An antibody Fv against a Chloroflexota DUF1801 protein

The site on this DUF1801 domain-containing protein from Chloroflexota poses an awkward chemical problem. Its helices present many acidic side chains with arginines scattered among them, and beside them runs a loop with exposed backbone. A binder has to cover that surface while compensating the polar groups it takes away from water. Every structure and binding outcome here came from prediction, and none was measured.

Target sequence: MTEARLEATFQALRELLVPFVSQLELEADDAAEYSLDTPHIQSNRKRLFFGAVRQASRYVSYHLMPVYTDPDLLDGISPQLRKRMQGKSCFNLREPDRELIDELRELTASAFERYREKGYLEPRPLT

Starting Fv: VH: QVQLQQSRAELARPGASVKMSCKASGYSFTRYNLQWVKQRPGQALEWIGYINPYSGTSKNNQKFKDKATLTADKSSSTAYMQLSSLTSDDSAVYYCARFLYASDYWGQGTTLTVSS VL: DIVLTQSPAILSVTPGDSVSLSCRASQSTYVLLHWYQQRSHESPRLLITYNAQLQSGIPSRFSGNGSGTDFTLNINSVETEDFGMYFCQQRRNNALTFGGGTKLEIK

In silico complex, binder last:
Amino acid sequence: MTEARLEATFQALRELLVPFVSQLELEADDAAEYSLDTPHIQSNRKRLFFGAVRQASRYVSYHLMPVYTDPDLLDGISPQLRKRMQGKSCFNLREPDRELIDELRELTASAFERYREKGYLEPRPLT
Amino acid sequence: QVQLQQSRAELARPGASVKMSCKASGYSFTRYNLQWVKQRPGQALEWIGYINPYSGTSKNNQKFKDKATLTADKSSSTAYMQLSSLTSDDSAVYYCARFLYASDYWGQGTTLTVSS
Amino acid sequence: DIVLTQSPAILSVTPGDSVSLSCRASQSTYVLLHWYQQRSHESPRLLITYNAQLQSGIPSRFSGNGSGTDFTLNINSVETEDFGMYFCQQRRNNALTFGGGTKLEIK
């Protein structure tokens, strides 16, 4: 059943973000969306987005903002994962493919650490 | 049964070039990057770079940027590495490998000897 | 680049001993550290991913722990087949790096 497959995909992708929630700001947590911002306040006074998983009608989208700001994070991802990209920071999946989920787990951890290095886990500019 | 079969041992003179191969079987060649790794006798493993066999693009470790050229032929499911301007420091075993979170596959290695 | 420093360089033990091998990263790798075994004249073999996840077919006497910059591979009750080289690997910052290795040898 496509609906059950999409629900399993959503849960698998959501679990990639859950380990980081204690260091980030939870913005949505429901059956169709799990979304995390950083505590960093940008010059436009909005929190900097980190990542989200969103259920659509025919796929689940996985959003990871650090790969948009630092595209070199995408170096070395597999051709099969790259084919799932839409735009510069979104990955669309229709089923919980173990290999793609494992790659996204690695990418998510790298993306989080890149934001930590840039100081984006701090709520306000330090000076 | 994923297999990465590497070409036979090479003997070369300083200043020459060699091209070694890694033939893949048992999986869809274009769905995964193929990695290259160097190991001199008794020393650590060094990552050389990878080739994306779908697009033909590659990335090298900066140390090997001018040393190694990585290519792939989709029709034969074979990746190639060319080493140029050989010196004795290039004498090593060279592995091709497919790295993925849940599974690794390694070739048997190709030994390159650069005679003095 | 992240430098991985392994210690000790050589560890001499008797079968049945339990040992710990250390890998220290120059920068945080979070939990993105992998462990490899290489027996003499063989290709490397993946033992543990993500610091702690044991690969299929690897005996349960192998385990990993640590995070950030300090990681440990544990071998509980070393068997004769365990002698060889052990390497850590990381993939942060769009590059793969390996540690210098620890040789596990019979005393």

Binder residues carry H: or L: for the heavy or light chain and are numbered sequentially along each; residues without a prefix are the target's. At the start, the heavy chain met the target from D75 to K83 and around E99, while the light chain lay mainly along the helix from D102 to E117. Each design was built on, and compared with, the best one so far, the template.

The first edit was H:Y101->A in CDR-H3, where the tyrosine lay against D102 and R105 and hydrogen-bonded to R105. With this edit, binding was predicted to be better, and the design became the template. The alanine kept the D102 contact and gave up R105. Perhaps accommodating the ring cost more than its hydrogen bond repaid, though the contacts alone did not explain the gain.

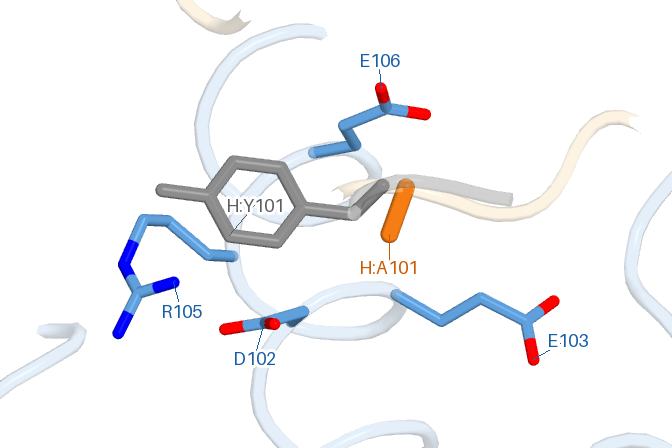
H:Y101->A near D102, E103, R105 and E106, with the old side chain gray, the new one orange and target residues blue. Only one of the repeated predictions is pictured each time, with dashes for its possible hydrogen bonds; some don't hold up in repeat predictions, and the text doesn't count them.

Next came H:N33->K/H:A101->I. The CDR-H1 asparagine hydrogen-bonded to the backbone of G76 and I77, and the alanine touched D102. This design was predicted to bind far more weakly than the template. It could not be placed reliably on the target. Lysine would be a poor substitute for a short amide fitted to backbone, but the branched isoleucine could also have been responsible.

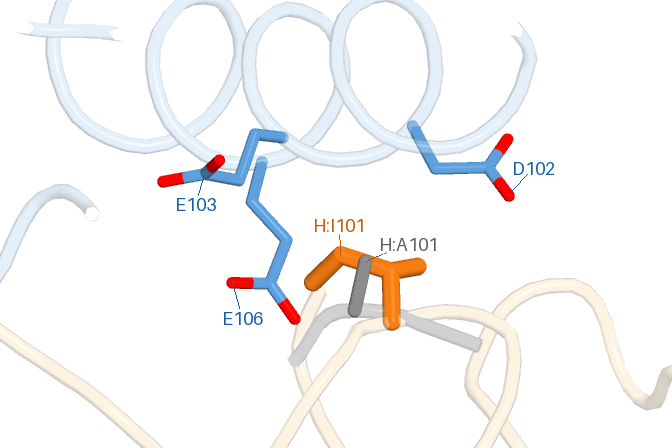
H:A101->I beside D102, E103 and E106, with the variant laid onto the template's pose.

H:Y50->A removed a CDR-H2 ring that rested on G76 and hydrogen-bonded to its backbone. Computationally, this binder compared very unfavorably with the template, and no dependable pose emerged. Glycine has no side chain to offer, so the binder must reach in to meet it, and alanine was probably much too short.

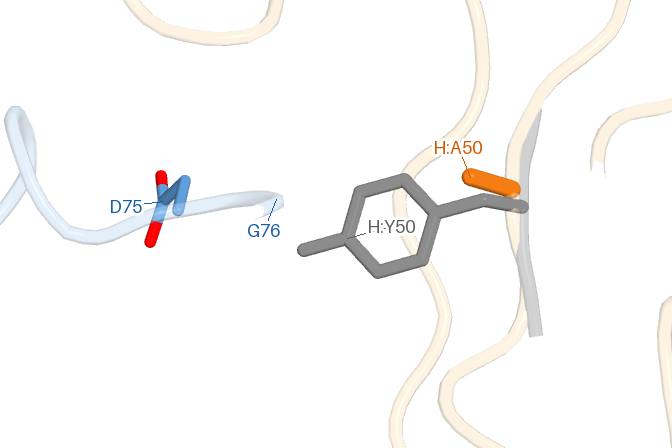
H:Y50->A near D75 and G76, superposed on the template's pose.

In H:K59->G/L:S28->E, the CDR-H2 lysine had formed a salt bridge with D75, and the CDR-L1 serine had grazed E113. The pair was predicted to make a much poorer binder. The glycine lost hold of the target, and the glutamate remained marginally in touch with E113. L:Y30 gained F112 and L:R91 gained E106, while L:Y50 lost E106. Removing a salt bridge and placing an acid beside an acid were both plausible costs.

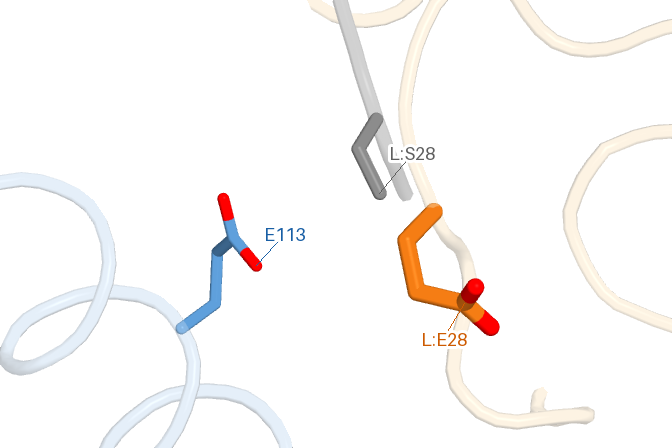
L:S28->E next to E113.

L:Q27->K/L:Y50->K replaced a CDR-L1 glutamine that brushed E117 and a CDR-L2 tyrosine that lay against E106. When this was modeled, the complex was strongly destabilized, leaving no trustworthy pose. Positive charge might seem suited to those glutamates, but R105 was also near L:50. This design alone could not tell the two edits apart.

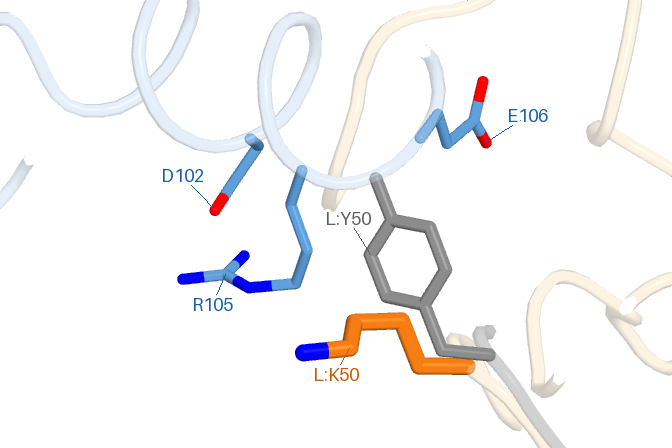
L:Y50->K with D102, R105 and E106, shown on the template's pose.

H:T30->Y/L:R92->N changed a CDR-H1 threonine at the fringe of P79 and a CDR-L3 arginine paired with E117. With these edits, predicted binding was far poorer. The tyrosine still only skimmed P79, and the asparagine made slight contact with S110. Despite some new contacts elsewhere, the H:K59 bridge to D75 also disappeared, as did the contacts of H:A101 with D102 and L:Y30 with E113. Losing the E117 pairing may have unsettled the interface, although that edit was never tested alone.

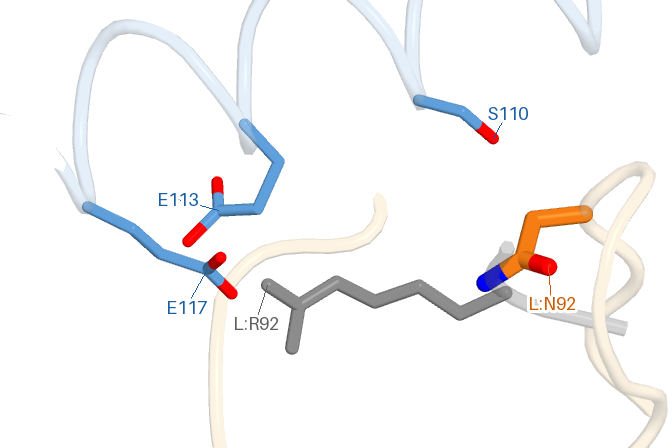
L:R92->N near S110, E113 and E117.

L:Y30->S/L:V31->F altered neighbors in CDR-L1. The tyrosine covered F20, A109 and E113, whereas the valine had no consistent partner. This design was expected to bind more strongly and became the template. The serine retained E113, and the phenylalanine settled against R105 and A109. In effect the ring had moved one position along, where it may have fitted better over the small alanine and the arginine's aliphatic stem.

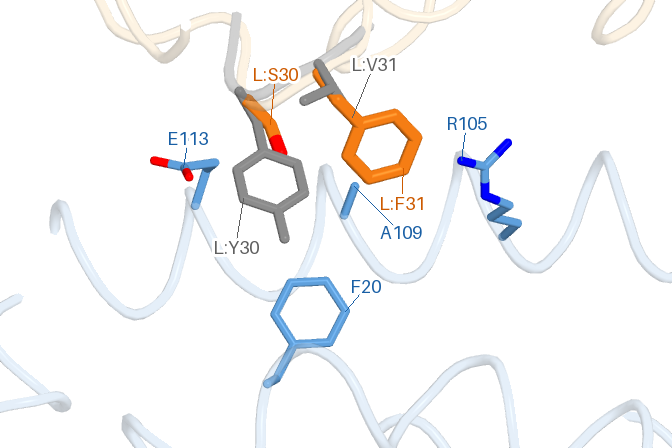
L:Y30->S/L:V31->F among F20, R105, A109 and E113.

L:Y50->K was then made alone, at a tyrosine that now contacted R105 and E106 and hydrogen-bonded to E106. The computed binding compared very unfavorably with the template's, and the pose could not be established. This lysine was thus enough to do the damage, possibly through repulsion from R105 or the cost of burying its charge.

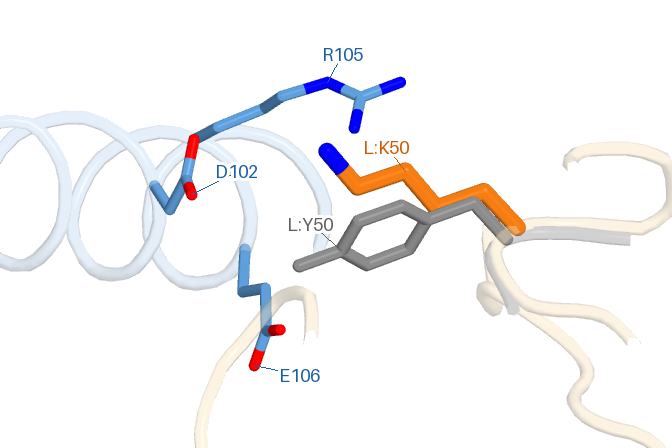
L:Y50->K by D102, R105 and E106, overlaid on the template's pose.

H:Y50->T returned to the tyrosine lying over, and hydrogen-bonded to, G76. It was predicted to leave a poorer binder. The threonine made no lasting contact, and H:K59 lost its bridge to D75, although H:R31 gained one to D97. A hydroxyl on so short a side chain apparently could not stand in for the tyrosine's reach.

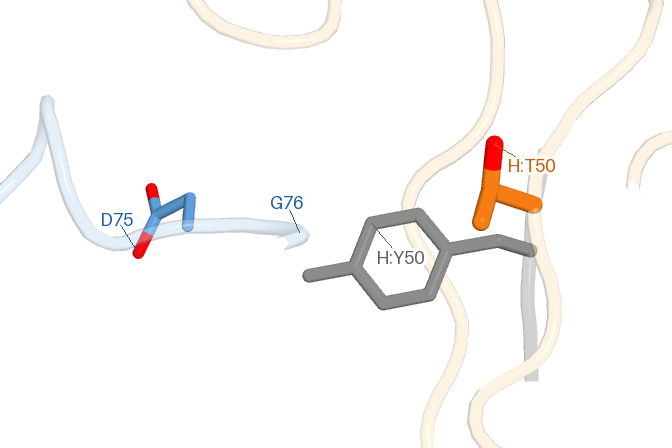
H:Y50->T facing D75 and G76.

L:R91->K/L:N94->G edited CDR-L3. The arginine had no regular target contact, while the asparagine touched D75 and G76 and hydrogen-bonded to the D75 backbone. In the model the complex was stabilized, and this design became the template. The lysine formed a salt bridge with E106, and the glycine bonded to D75 backbone to backbone. L:N93 exchanged a backbone bond to S110 for a hydrogen bond to D72, L:R92 slipped off S110 and E113, and L:Y50 bonded to the D102 backbone. Glycine's flexibility may have let the loop resettle as lysine found its partner, but neither edit could be credited separately.

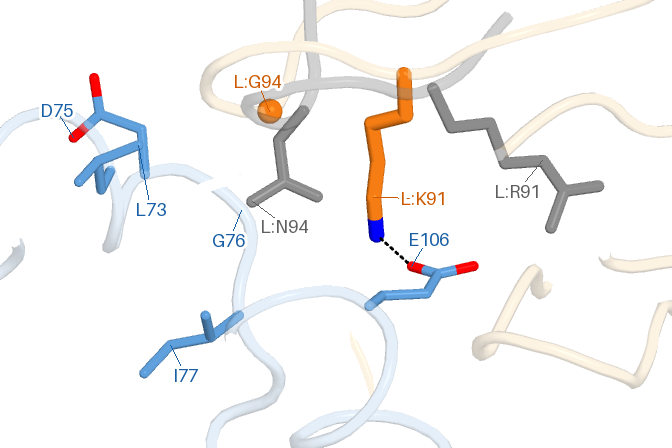
L:R91->K/L:N94->G with L73, D75, G76, I77 and E106.

H:S103->T/L:L96->I made conservative changes in CDR-H3 and CDR-L3, at residues with no persistent target contact. With them, binding was predicted to be poorer. Neither new residue engaged the target, but H:A101 lost D102. Both edits added branching next to the backbone, which might have shifted the loops; the contacts offered little further explanation.

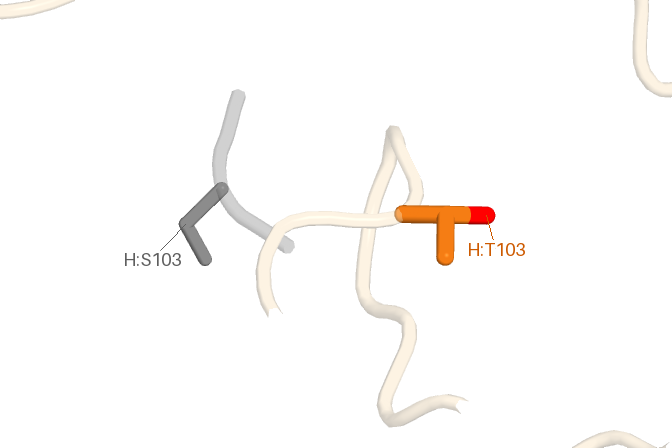
H:S103->T with the template laid onto the new pose and no target residue close enough to draw.

H:Y50->M again replaced the ring and hydroxyl at G76. This design was predicted to bind about as strongly as the template, which was retained. Methionine kept the G76 contact without the hydrogen bond, while L:Y50 and L:G94 lost their bonds to the target backbone. Taken with alanine and threonine, this suggested that reaching and covering G76 mattered more than hydrogen-bonding to it.

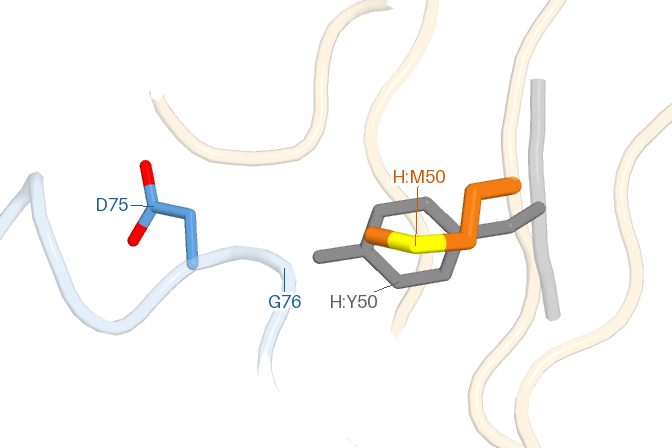
H:Y50->M beside D75 and G76.

H:Y32->T shortened a CDR-H1 tyrosine that lay against Q80 and E99 and hydrogen-bonded to E99. Computationally, it bound unfavorably compared with the template. The threonine only grazed S78, P79 and Q80, and was probably too short to span the gap to E99.

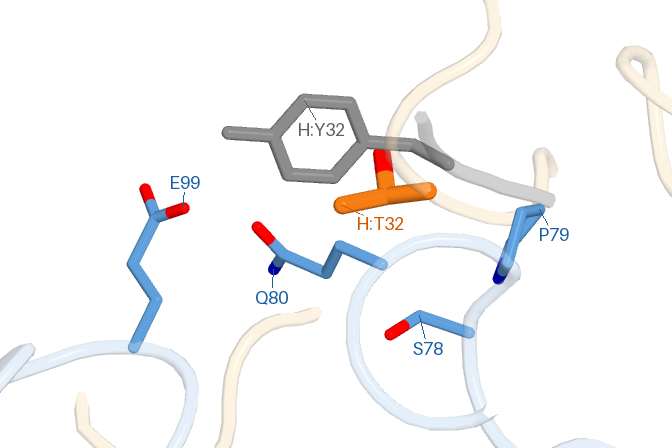
H:Y32->T near S78, P79, Q80 and E99.

L:Y50->A removed the ring that contacted R105 and E106 and hydrogen-bonded to the D102 backbone. The predicted binding was essentially unchanged, and the template was kept. Alanine retained just a glancing contact with E106. The ring therefore seemed dispensable, which suggested that lysine's trouble lay in what it introduced.

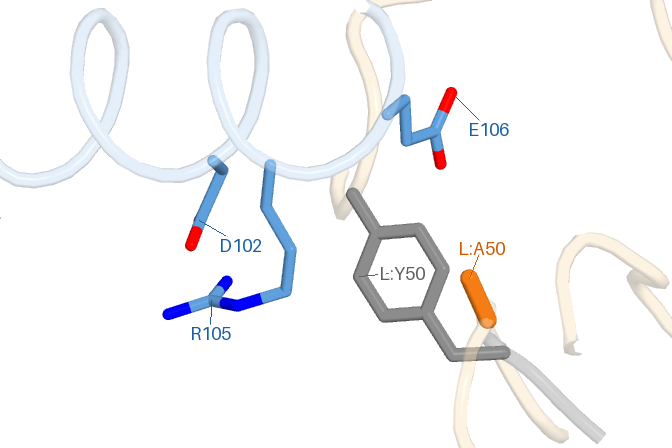
L:Y50->A alongside D102, R105 and E106.

The best design overall carried H:Y101->A/L:Y30->S/L:V31->F/L:R91->K/L:N94->G. It was predicted to bind far better than the starting Fv, with a confidently modeled interface.

Final Fv: VH: QVQLQQSRAELARPGASVKMSCKASGYSFTRYNLQWVKQRPGQALEWIGYINPYSGTSKNNQKFKDKATLTADKSSSTAYMQLSSLTSDDSAVYYCARFLAASDYWGQGTTLTVSS VL: DIVLTQSPAILSVTPGDSVSLSCRASQSTSFLLHWYQQRSHESPRLLITYNAQLQSGIPSRFSGNGSGTDFTLNINSVETEDFGMYFCQQKRNGALTFGGGTKLEIK

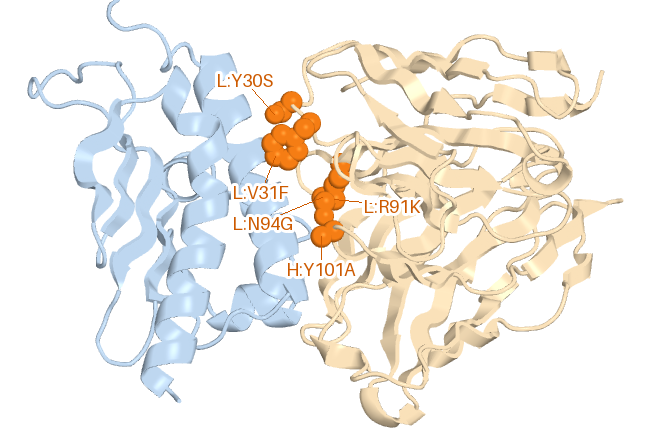
The final complex, with the target pale blue, the binder pale orange and side chains that differ from the start as orange spheres.

Against this target, the predictions favor a long side chain over G76, either tyrosine or methionine at H:50, and a tyrosine at H:32 spanning Q80 and E99. At H:101, beside D102, they prefer alanine to tyrosine. They also favor two paired changes: serine at L:30 with phenylalanine at L:31, whose ring finally covered F20, R105 and A109, and lysine at L:91 with glycine at L:94, meeting E106 and the D75 backbone. The H:N33 amide at the G76 and I77 backbone and the salt bridges from H:K59 to D75 and L:R92 to E117 look worth keeping, though each was changed only alongside another edit.

The models argue against short residues at H:50 and H:32, against the combined branching at H:103 and L:96, and, less certainly, against an acid at L:28 beside E113. Positive charge appears useful where it meets a particular carboxylate, but the site's acidity does not make it welcome everywhere: L:50, next to R105, accepted tyrosine or alanine, while lysine there was strongly disfavored.